The target is an ACB domain-containing protein from Clavicipitaceae.

Target sequence: MPAKPFTPTDNEAFNQAVAAANKFSDEGVQVSKDDQLRLYGLFKFSIGEEAPKGGLFDPTRRYMYDAYKKVVDEGKTVKEAQDEYVALVDKLKASGDKA

Starting nanobody, numbered sequentially along the chain: QVQLQESGGGLVQAGGSLRLSCAASERDVIILTYGWFRQGPGKEREFAAAIDLSDGSTYYADSVKGRFTISRDNDKNTVYLQMNSLKPDDTAVYYCAASPPYVAVNPYDPKSYNYWGQGTQVTVSS

The two are predicted to dock like this:
């Protein structure tokens, strides 16, 4: 499938959190592997996209799909996933500032 | 911190082939997207190819379609750029770039990539 660049949602707080997360590497924010996967799963769900399920023999695809599936299984609304994404980004940004 | 190391560059005759490799040196960051960019003499850096590891989708600049193939090593944070039917216009420094899963990536846009290698020279002689 062709690339799907990020299209801003109607939730501006979420859009701003996506922009902030894009800067974590430049700002020295430490993001654990668990938090990387959580952000990914919440992001895919928050934009209404399913994580690709293919390639069970590909560990990266499996980890990505599992992260998305966990969000689905939690029964969240899109708005709740967007809110959790924002909260996690804010938490991680605050932790990087203390470093 | 991710360190990217390109290899496989060199001097090759027109019509020849090279395979570039890009290896990530750190394992604390998951890499979801790899890109290859190139900068020829007197030119701006331009997109060549990218791969999204979440679904295996590949992306190519029109100038390299059908000649270049991006692929990944199943077991490693390593990607390859197979360059066939090389032309003098392909002469450039080739840069590997990468982004983690929490970055919204436009694979064509260098500003979407957080990590960059030092580059490897490819020179195609006529």

All structures and binding effects here are computed rather than measured, and may be mistaken.

## Mutant 1

Ala104→Pro alters a nanobody CDR3 residue that rests against target Phe6 and hydrogen-bonds through its backbone to target Asn22. Against the target, the mutant shows a predicted gain in affinity and becomes the parent. Proline, lacking a backbone NH, gives up that bond but contacts target Phe6, Val18 and Phe43. Its ring probably fills this hydrophobic patch better and may stiffen the loop.

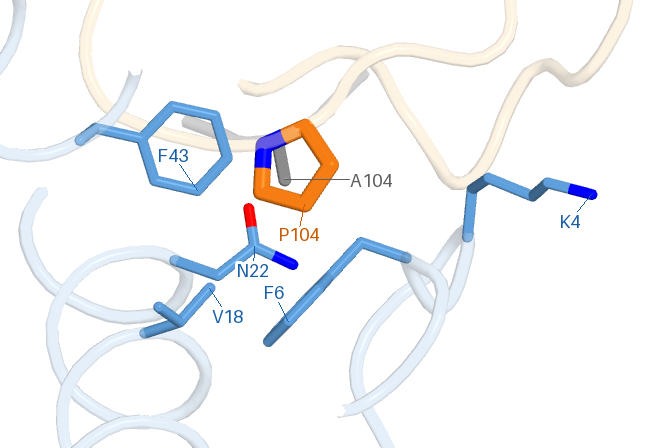
Ala104→Pro near target Phe6, Val18 and Phe43, with the old side chain gray, the new one orange and target residues blue. These views use one predicted model apiece and draw its polar contacts as dashes; the text counts only contacts that most of the models share.

## Mutant 2

Ile30→Leu in CDR1 joins Pro104→Asp and Asp109→Gly in CDR3. Ile30 lies against target Lys33, Gln36 and Leu37, Pro104 occupies the hydrophobic patch, and Asp109 grazes target Ala3 and Lys4. With these replacements, the nanobody is predicted to bind far more weakly, and the parent stays. No reliable complex emerges. Burying a charge at 104 is a plausible cause, though untested alone.

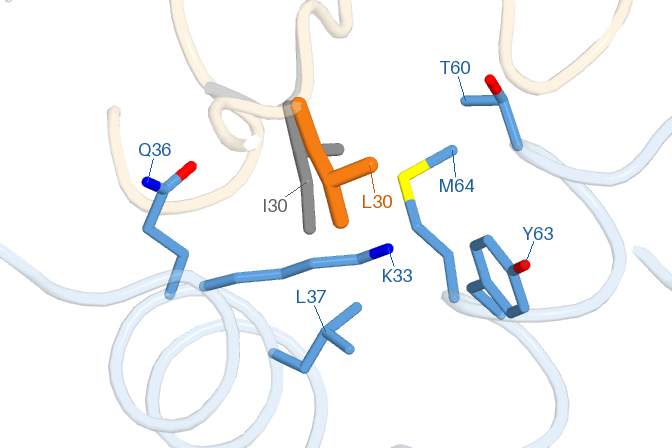
Ile30→Leu near target Lys33, Gln36 and Leu37.

## Mutant 3

Leu32→Ile in CDR1 accompanies Ser112→Thr and Tyr115→Asn in CDR3. The old residues respectively contact target Met64, brush Lys4 and rest on Ser25. Predicted affinity goes down, so the parent is kept. Ile32 still meets target Met64, Thr112 skims Asn22, and Asn115 hydrogen-bonds to Ser25. That bond may not repay the lost aromatic packing.

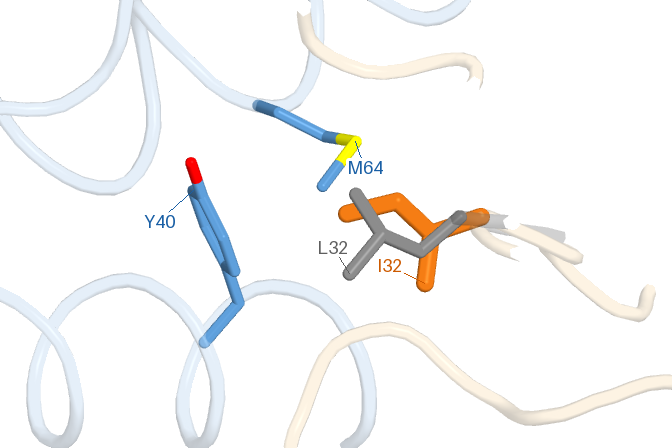
Leu32→Ile beside target Tyr40 and Met64.

## Mutant 4

Val29→Thr changes a CDR1 residue at the fringe of target Gln36, and Val103→Ser a CDR3 residue nestled against target Ala21 and Asn22. The mutant shows a predicted loss in affinity and is dropped. Thr29 remains peripheral, while Ser103 hydrogen-bonds to target Asn22 but no longer reaches Ala21. Valine's nonpolar surface may be worth more than a bond that competes with water.

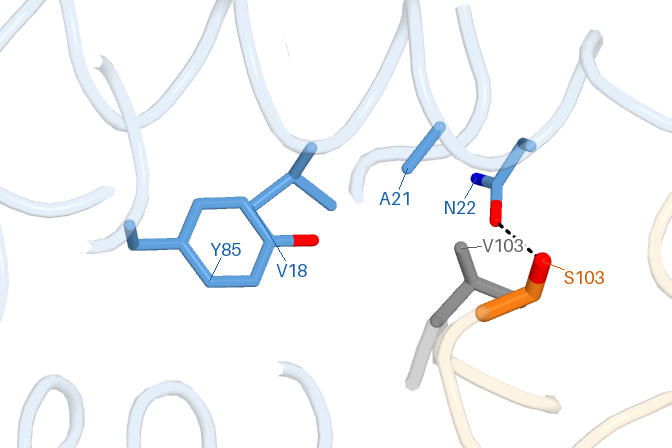
Val103→Ser near target Ala21 and Asn22.

## Mutant 5

Leu53→Asp alters a CDR2 residue whose backbone hydrogen-bonds to target Arg61, while Ser112→Glu alters one that grazes target Lys4. Once both are introduced, the nanobody becomes a much weaker predicted binder, and the parent stands. Asp53 forms a salt bridge with target Arg61, and Glu112 finds no lasting partner. Nanobody Ser54 and Asp55 both lose contact with target Pro52, suggesting that the ion pair costs CDR2 its fit.

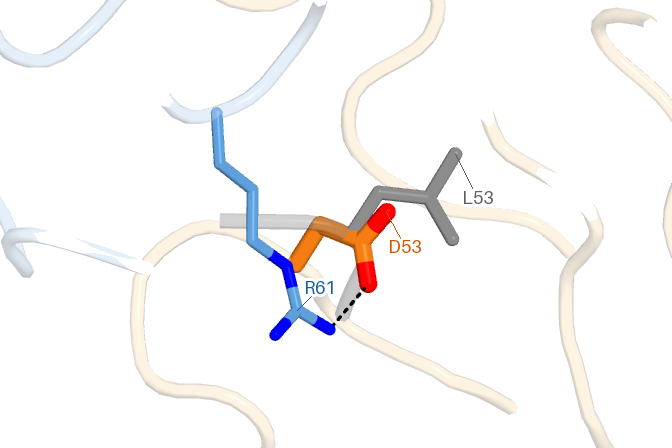
Leu53→Asp beside target Arg61.

## Mutant 6

Leu32→Lys is paired with Pro100→Arg in CDR3. Leu32 leans on target Met64, whereas Pro100 has no consistent contact. Predicted affinity rises, and this mutant becomes the parent. Lys32 still meets target Met64, probably through its hydrocarbon stem, and Arg100 reaches target Ser25. Long side chains may suit these sites by packing while leaving their charges in water, but their separate contributions are unknown.

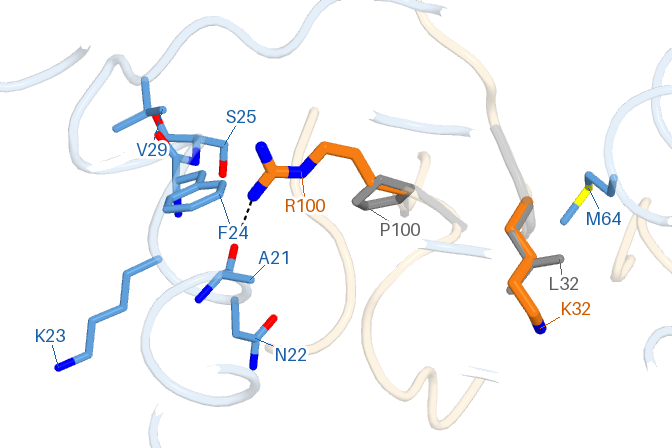
Pro100→Arg and Leu32→Lys, with target Asn22, Ser25 and Met64.

## Mutant 7

Asp28→Asn in CDR1 comes with Pro101→Val and Ser112→Asp in CDR3. The Asp28 backbone hydrogen-bonds to target Gln36, Pro101 sits on target Tyr40, and Ser112 holds no persistent contact. The mutant gains predicted affinity, and all three replacements are carried forward. Asn28 keeps the bond, Asp112 brushes target Pro5, and Val101 spans target Gln36, Tyr40 and Met64. Nanobody Lys32 also reaches target Tyr40. Fuller packing between these target helices is a likely, though unproven, explanation.

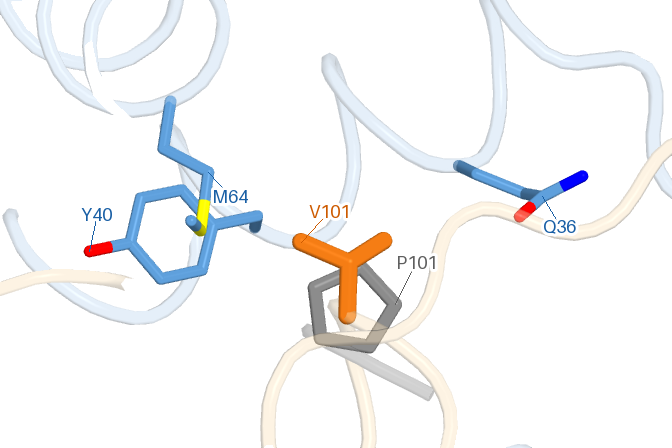
Pro101→Val among target Gln36, Tyr40 and Met64.

## Mutant 8

Val29→Ile and Thr33→Asn in CDR1 are combined with Lys111→Ser in CDR3. Val29 skims target Lys33 and Gln36, and the other two have no stable contact. With these in place, the nanobody is predicted to bind more weakly, so the parent remains. The new residues engage the target much as the old ones do, leaving the decline unexplained.

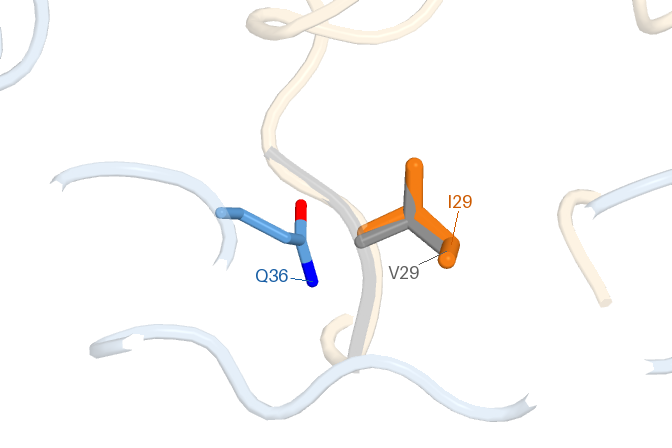
Val29→Ile beside target Gln36.

## Mutant 9

Val29→Ile and Thr33→Asn return, now with Ser99→Asp in CDR3. Of the old residues, only Val29 lightly touches the target. Predicted affinity goes up, and the mutant becomes the parent. Asp99 makes no regular contact, but nanobody Asn114 gains a hydrogen bond to target Ser25. Comparison with mutant 8 points to adding Asp99, retaining Lys111, or both, perhaps through an effect on CDR3 shape.

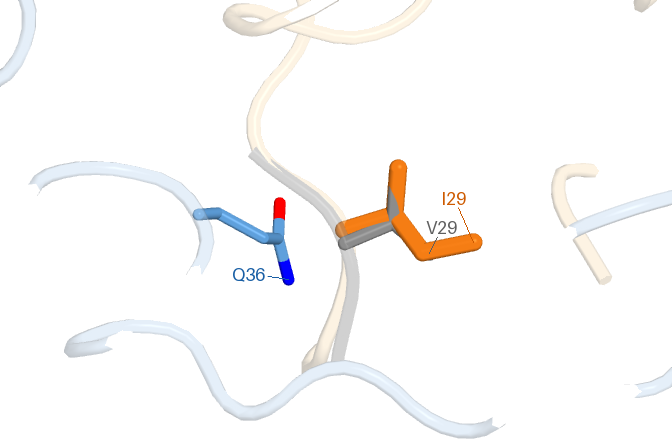
Val29→Ile next to target Gln36.

## Mutant 10

Leu53→Val, Val101→Ser and Tyr102→Leu span CDR2 and CDR3. Leu53 grazes target Arg61 and Met64, Val101 covers target Gln36, Tyr40 and Met64, and Tyr102 nestles among target Ala21, Phe24, Gln36 and Leu39. The mutant suffers a large predicted loss in affinity and is discarded. Its placement on the target is uncertain. Shrinking two neighboring, well-packed side chains probably hollows out the interface.

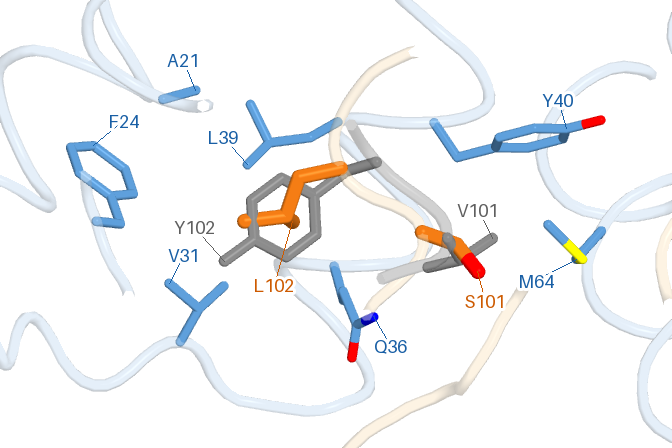
Tyr102→Leu and Val101→Ser near target Phe24, Gln36, Leu39 and Tyr40.

## Mutant 11

Asn28→Gln and Ile29→Asn accompany Asn114→Ala in CDR3. Asn28 bonds through its backbone to target Gln36, which Ile29 brushes, and Asn114 hydrogen-bonds to target Ser25. Once these are introduced, predicted binding is neither appreciably tighter nor weaker, and the parent is retained. Gln28 keeps the backbone bond, Asn29 stays marginal, and Ala114 loses its partner. The bond to target Ser25 therefore seems dispensable.

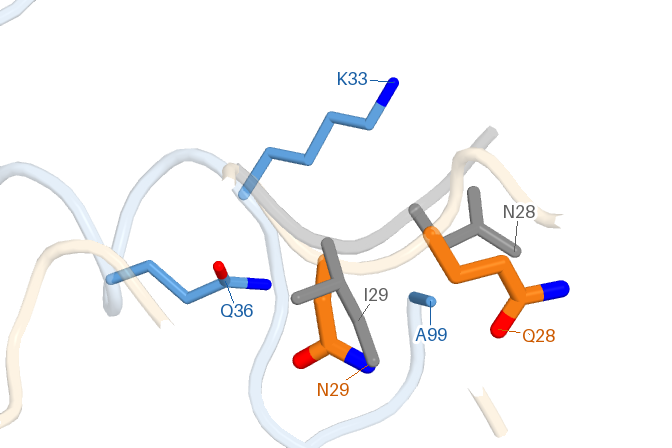
Asn28→Gln and Ile29→Asn near target Lys33 and Gln36.

## Mutant 12

Arg27→Leu in CDR1 joins Ile29→Asn and Tyr115→Phe. The Arg27 backbone hydrogen-bonds to target Lys33, while Ile29 and Tyr115 skim target Gln36 and Ser25 respectively. Predicted affinity falls sharply, and the parent stays. All three contacts persist, though nanobody Asn114 loses its bond to target Ser25. Mutant 11 tolerates both Asn29 and that loss, so suspicion falls on Leu27 or Phe115, for reasons the contacts do not reveal.

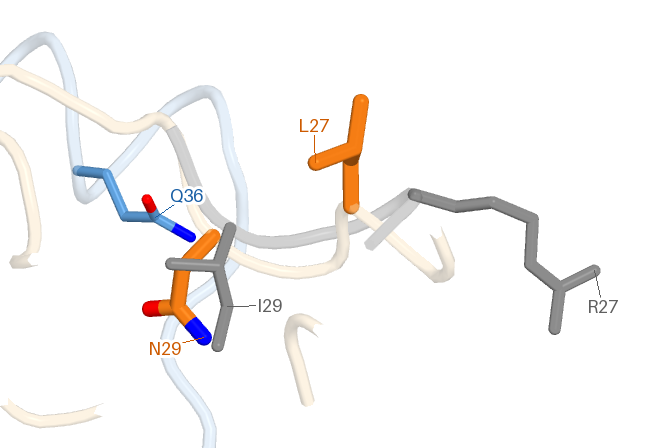
Arg27→Leu and Ile29→Asn, with target Gln36.

## Mutant 13

Leu53→Phe is combined with Arg100→Gln and Tyr102→Pro. Leu53 borders target Arg61 and Met64, Arg100 hydrogen-bonds to the backbone of target Asn22, and Tyr102 fills the pocket by target Phe24 and Leu39. The mutant shows a large predicted loss in affinity and is not kept. No binding arrangement can be trusted. As in mutant 10, removing the tyrosine ring is a likely cause, although both mutants also replace Leu53.

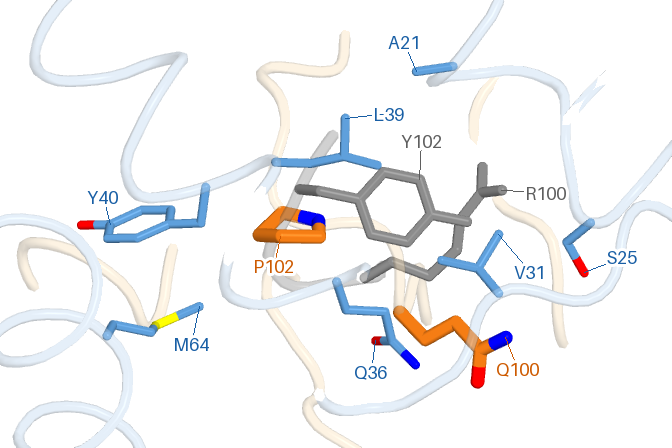
Tyr102→Pro and Arg100→Gln near target Ala21, Ser25, Gln36 and Leu39.

## Mutant 14

Gly56→Glu in CDR2 comes with Val103→Tyr and Asn114→Leu. The old residues respectively graze target Arg61, rest on Asn22 and hydrogen-bond to Ser25. With these replacements, the nanobody becomes a far weaker predicted binder, so the parent stands. Glu56 forms a salt bridge with target Arg61 but also approaches the negatively charged target Asp58. Tyr103 and Leu114 lie against their predecessors' partners. Charge repulsion, added bulk or the loss of glycine's flexibility could each contribute.

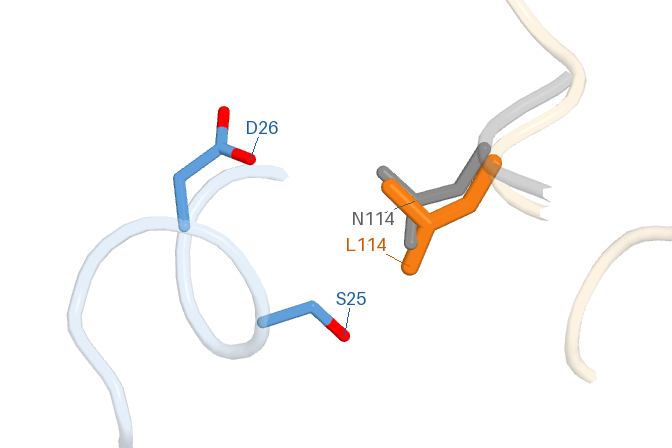
Asn114→Leu beside target Ser25 and Asp26.

## Mutant 15

Asn28→Gly is paired with Pro104→Gly. The Asn28 backbone bonds to target Gln36, and Pro104 contacts target Pro5, Phe6, Val18 and Phe43. Predicted affinity drops steeply, and the parent is kept. Gly28 preserves the bond, but Gly104 loses hold of the patch, and nanobody Tyr102 parts from target Phe24. Nanobody Val105 now meets target Pro5 and Phe6, apparently a poor substitute. Two glycines may also loosen the loops.

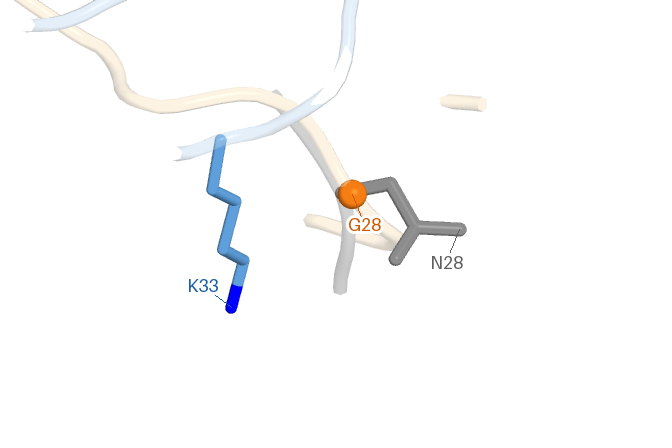
Asn28→Gly near target Lys33.

## Mutant 16

Ile30→Leu accompanies Gly56→Ser. Ile30 lies against target Lys33 and Leu37 with a backbone bond to Gln36, and Gly56 brushes target Arg61. The mutant shows a large predicted loss in affinity and is set aside. Leu30 keeps the same partners and Ser56 adds a hydrogen bond to target Arg61, so contacts do not explain the result. Isoleucine's shape or a backbone turn requiring glycine may matter.

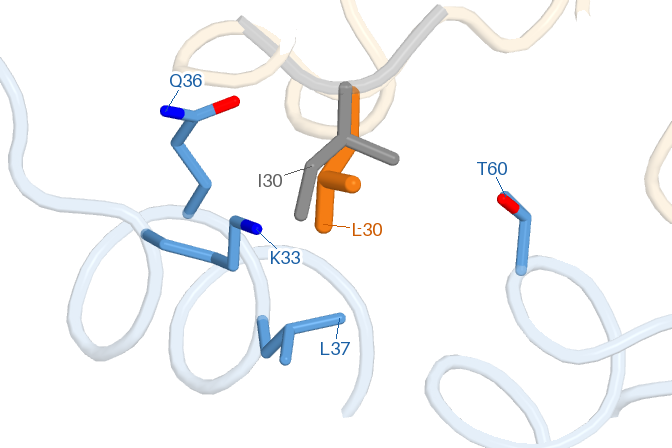
Ile30→Leu among target Lys33, Gln36 and Leu37.

## Mutant 17

Ser54→Lys in CDR2 joins Val103→Arg and Pro104→Lys. Ser54 contacts target Pro52 and Met64, Val103 rests on target Asn22, and Pro104 fills the hydrophobic patch. Once these are introduced, the nanobody is predicted to bind much more weakly, and the parent remains. No dependable complex is obtained. Three long, charged side chains probably fit poorly where compact ones sit against largely nonpolar surfaces.

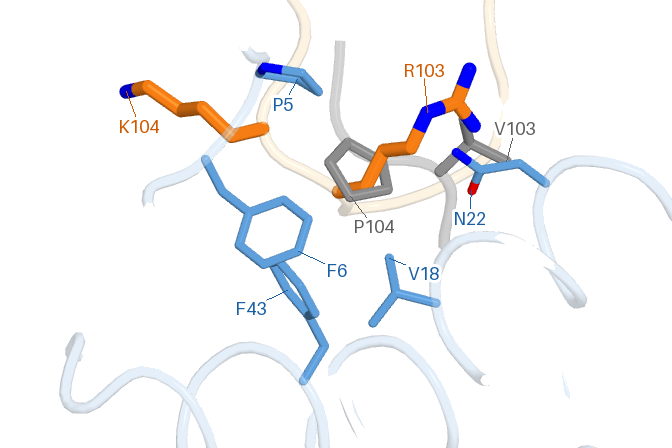
Pro104→Lys and Val103→Arg, laid onto the parent's pose, near target Phe6, Val18, Asn22 and Phe43.

## What the target wants

The best design is mutant 9, which accumulates the replacements of mutants 1, 6, 7 and 9. Its interface is modelled with confidence, and its predicted binding is far better than that of the starting nanobody.

Final sequence: QVQLQESGGGLVQAGGSLRLSCAASERNIIIKNYGWFRQGPGKEREFAAAIDLSDGSTYYADSVKGRFTISRDNDKNTVYLQMNSLKPDDTAVYYCAADRVYVPVNPYDPKDYNYWGQGTQVTVSS

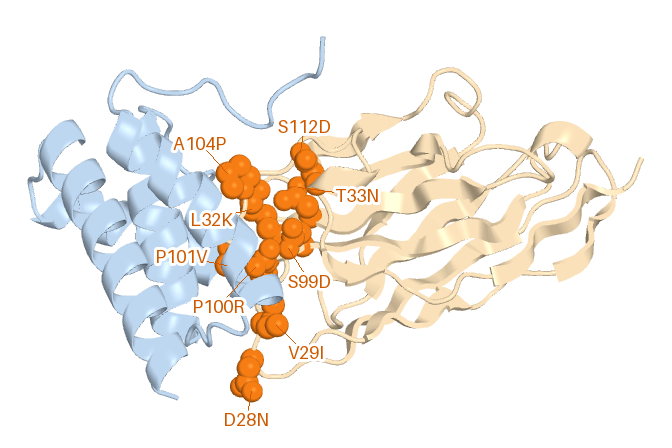
The final complex, with the target pale blue, the nanobody pale orange and side chains that differ from the start as orange spheres.

The predictions favor a closely packed, largely nonpolar CDR3 core. Nanobody position 104 suits proline against target Pro5, Phe6, Val18 and Phe43, the only preference tested by a single replacement. Position 102 appears to need tyrosine's ring among target Ala21, Phe24, Gln36 and Leu39. Compact valines suit position 101, on target Tyr40 and Met64, and position 103, on target Asn22.

Around this core, the favored design places Ile30 against target Lys33 and Leu37, Lys32 along target Tyr40 and Met64, and Arg100 at the backbone of target Asn22. Nanobody residues 27, 28 and 30 supply backbone hydrogen bonds to target Lys33 and Gln36. Nanobody Ser54 and Asp55 cover target Pro52, and framework Arg72, never varied, pairs with target Asp58. Positions 28, 29 and 114 look more tolerant.

With the caution that these changes come in combinations, the predictions disfavor charge or glycine at 104, smaller residues at 102, leucine at 30, and replacing Arg27, Leu53 or Gly56. They also argue against trading packing for polar contacts: every mutant that adds a salt bridge or side-chain hydrogen bond to target Arg61 is predicted to bind far more weakly.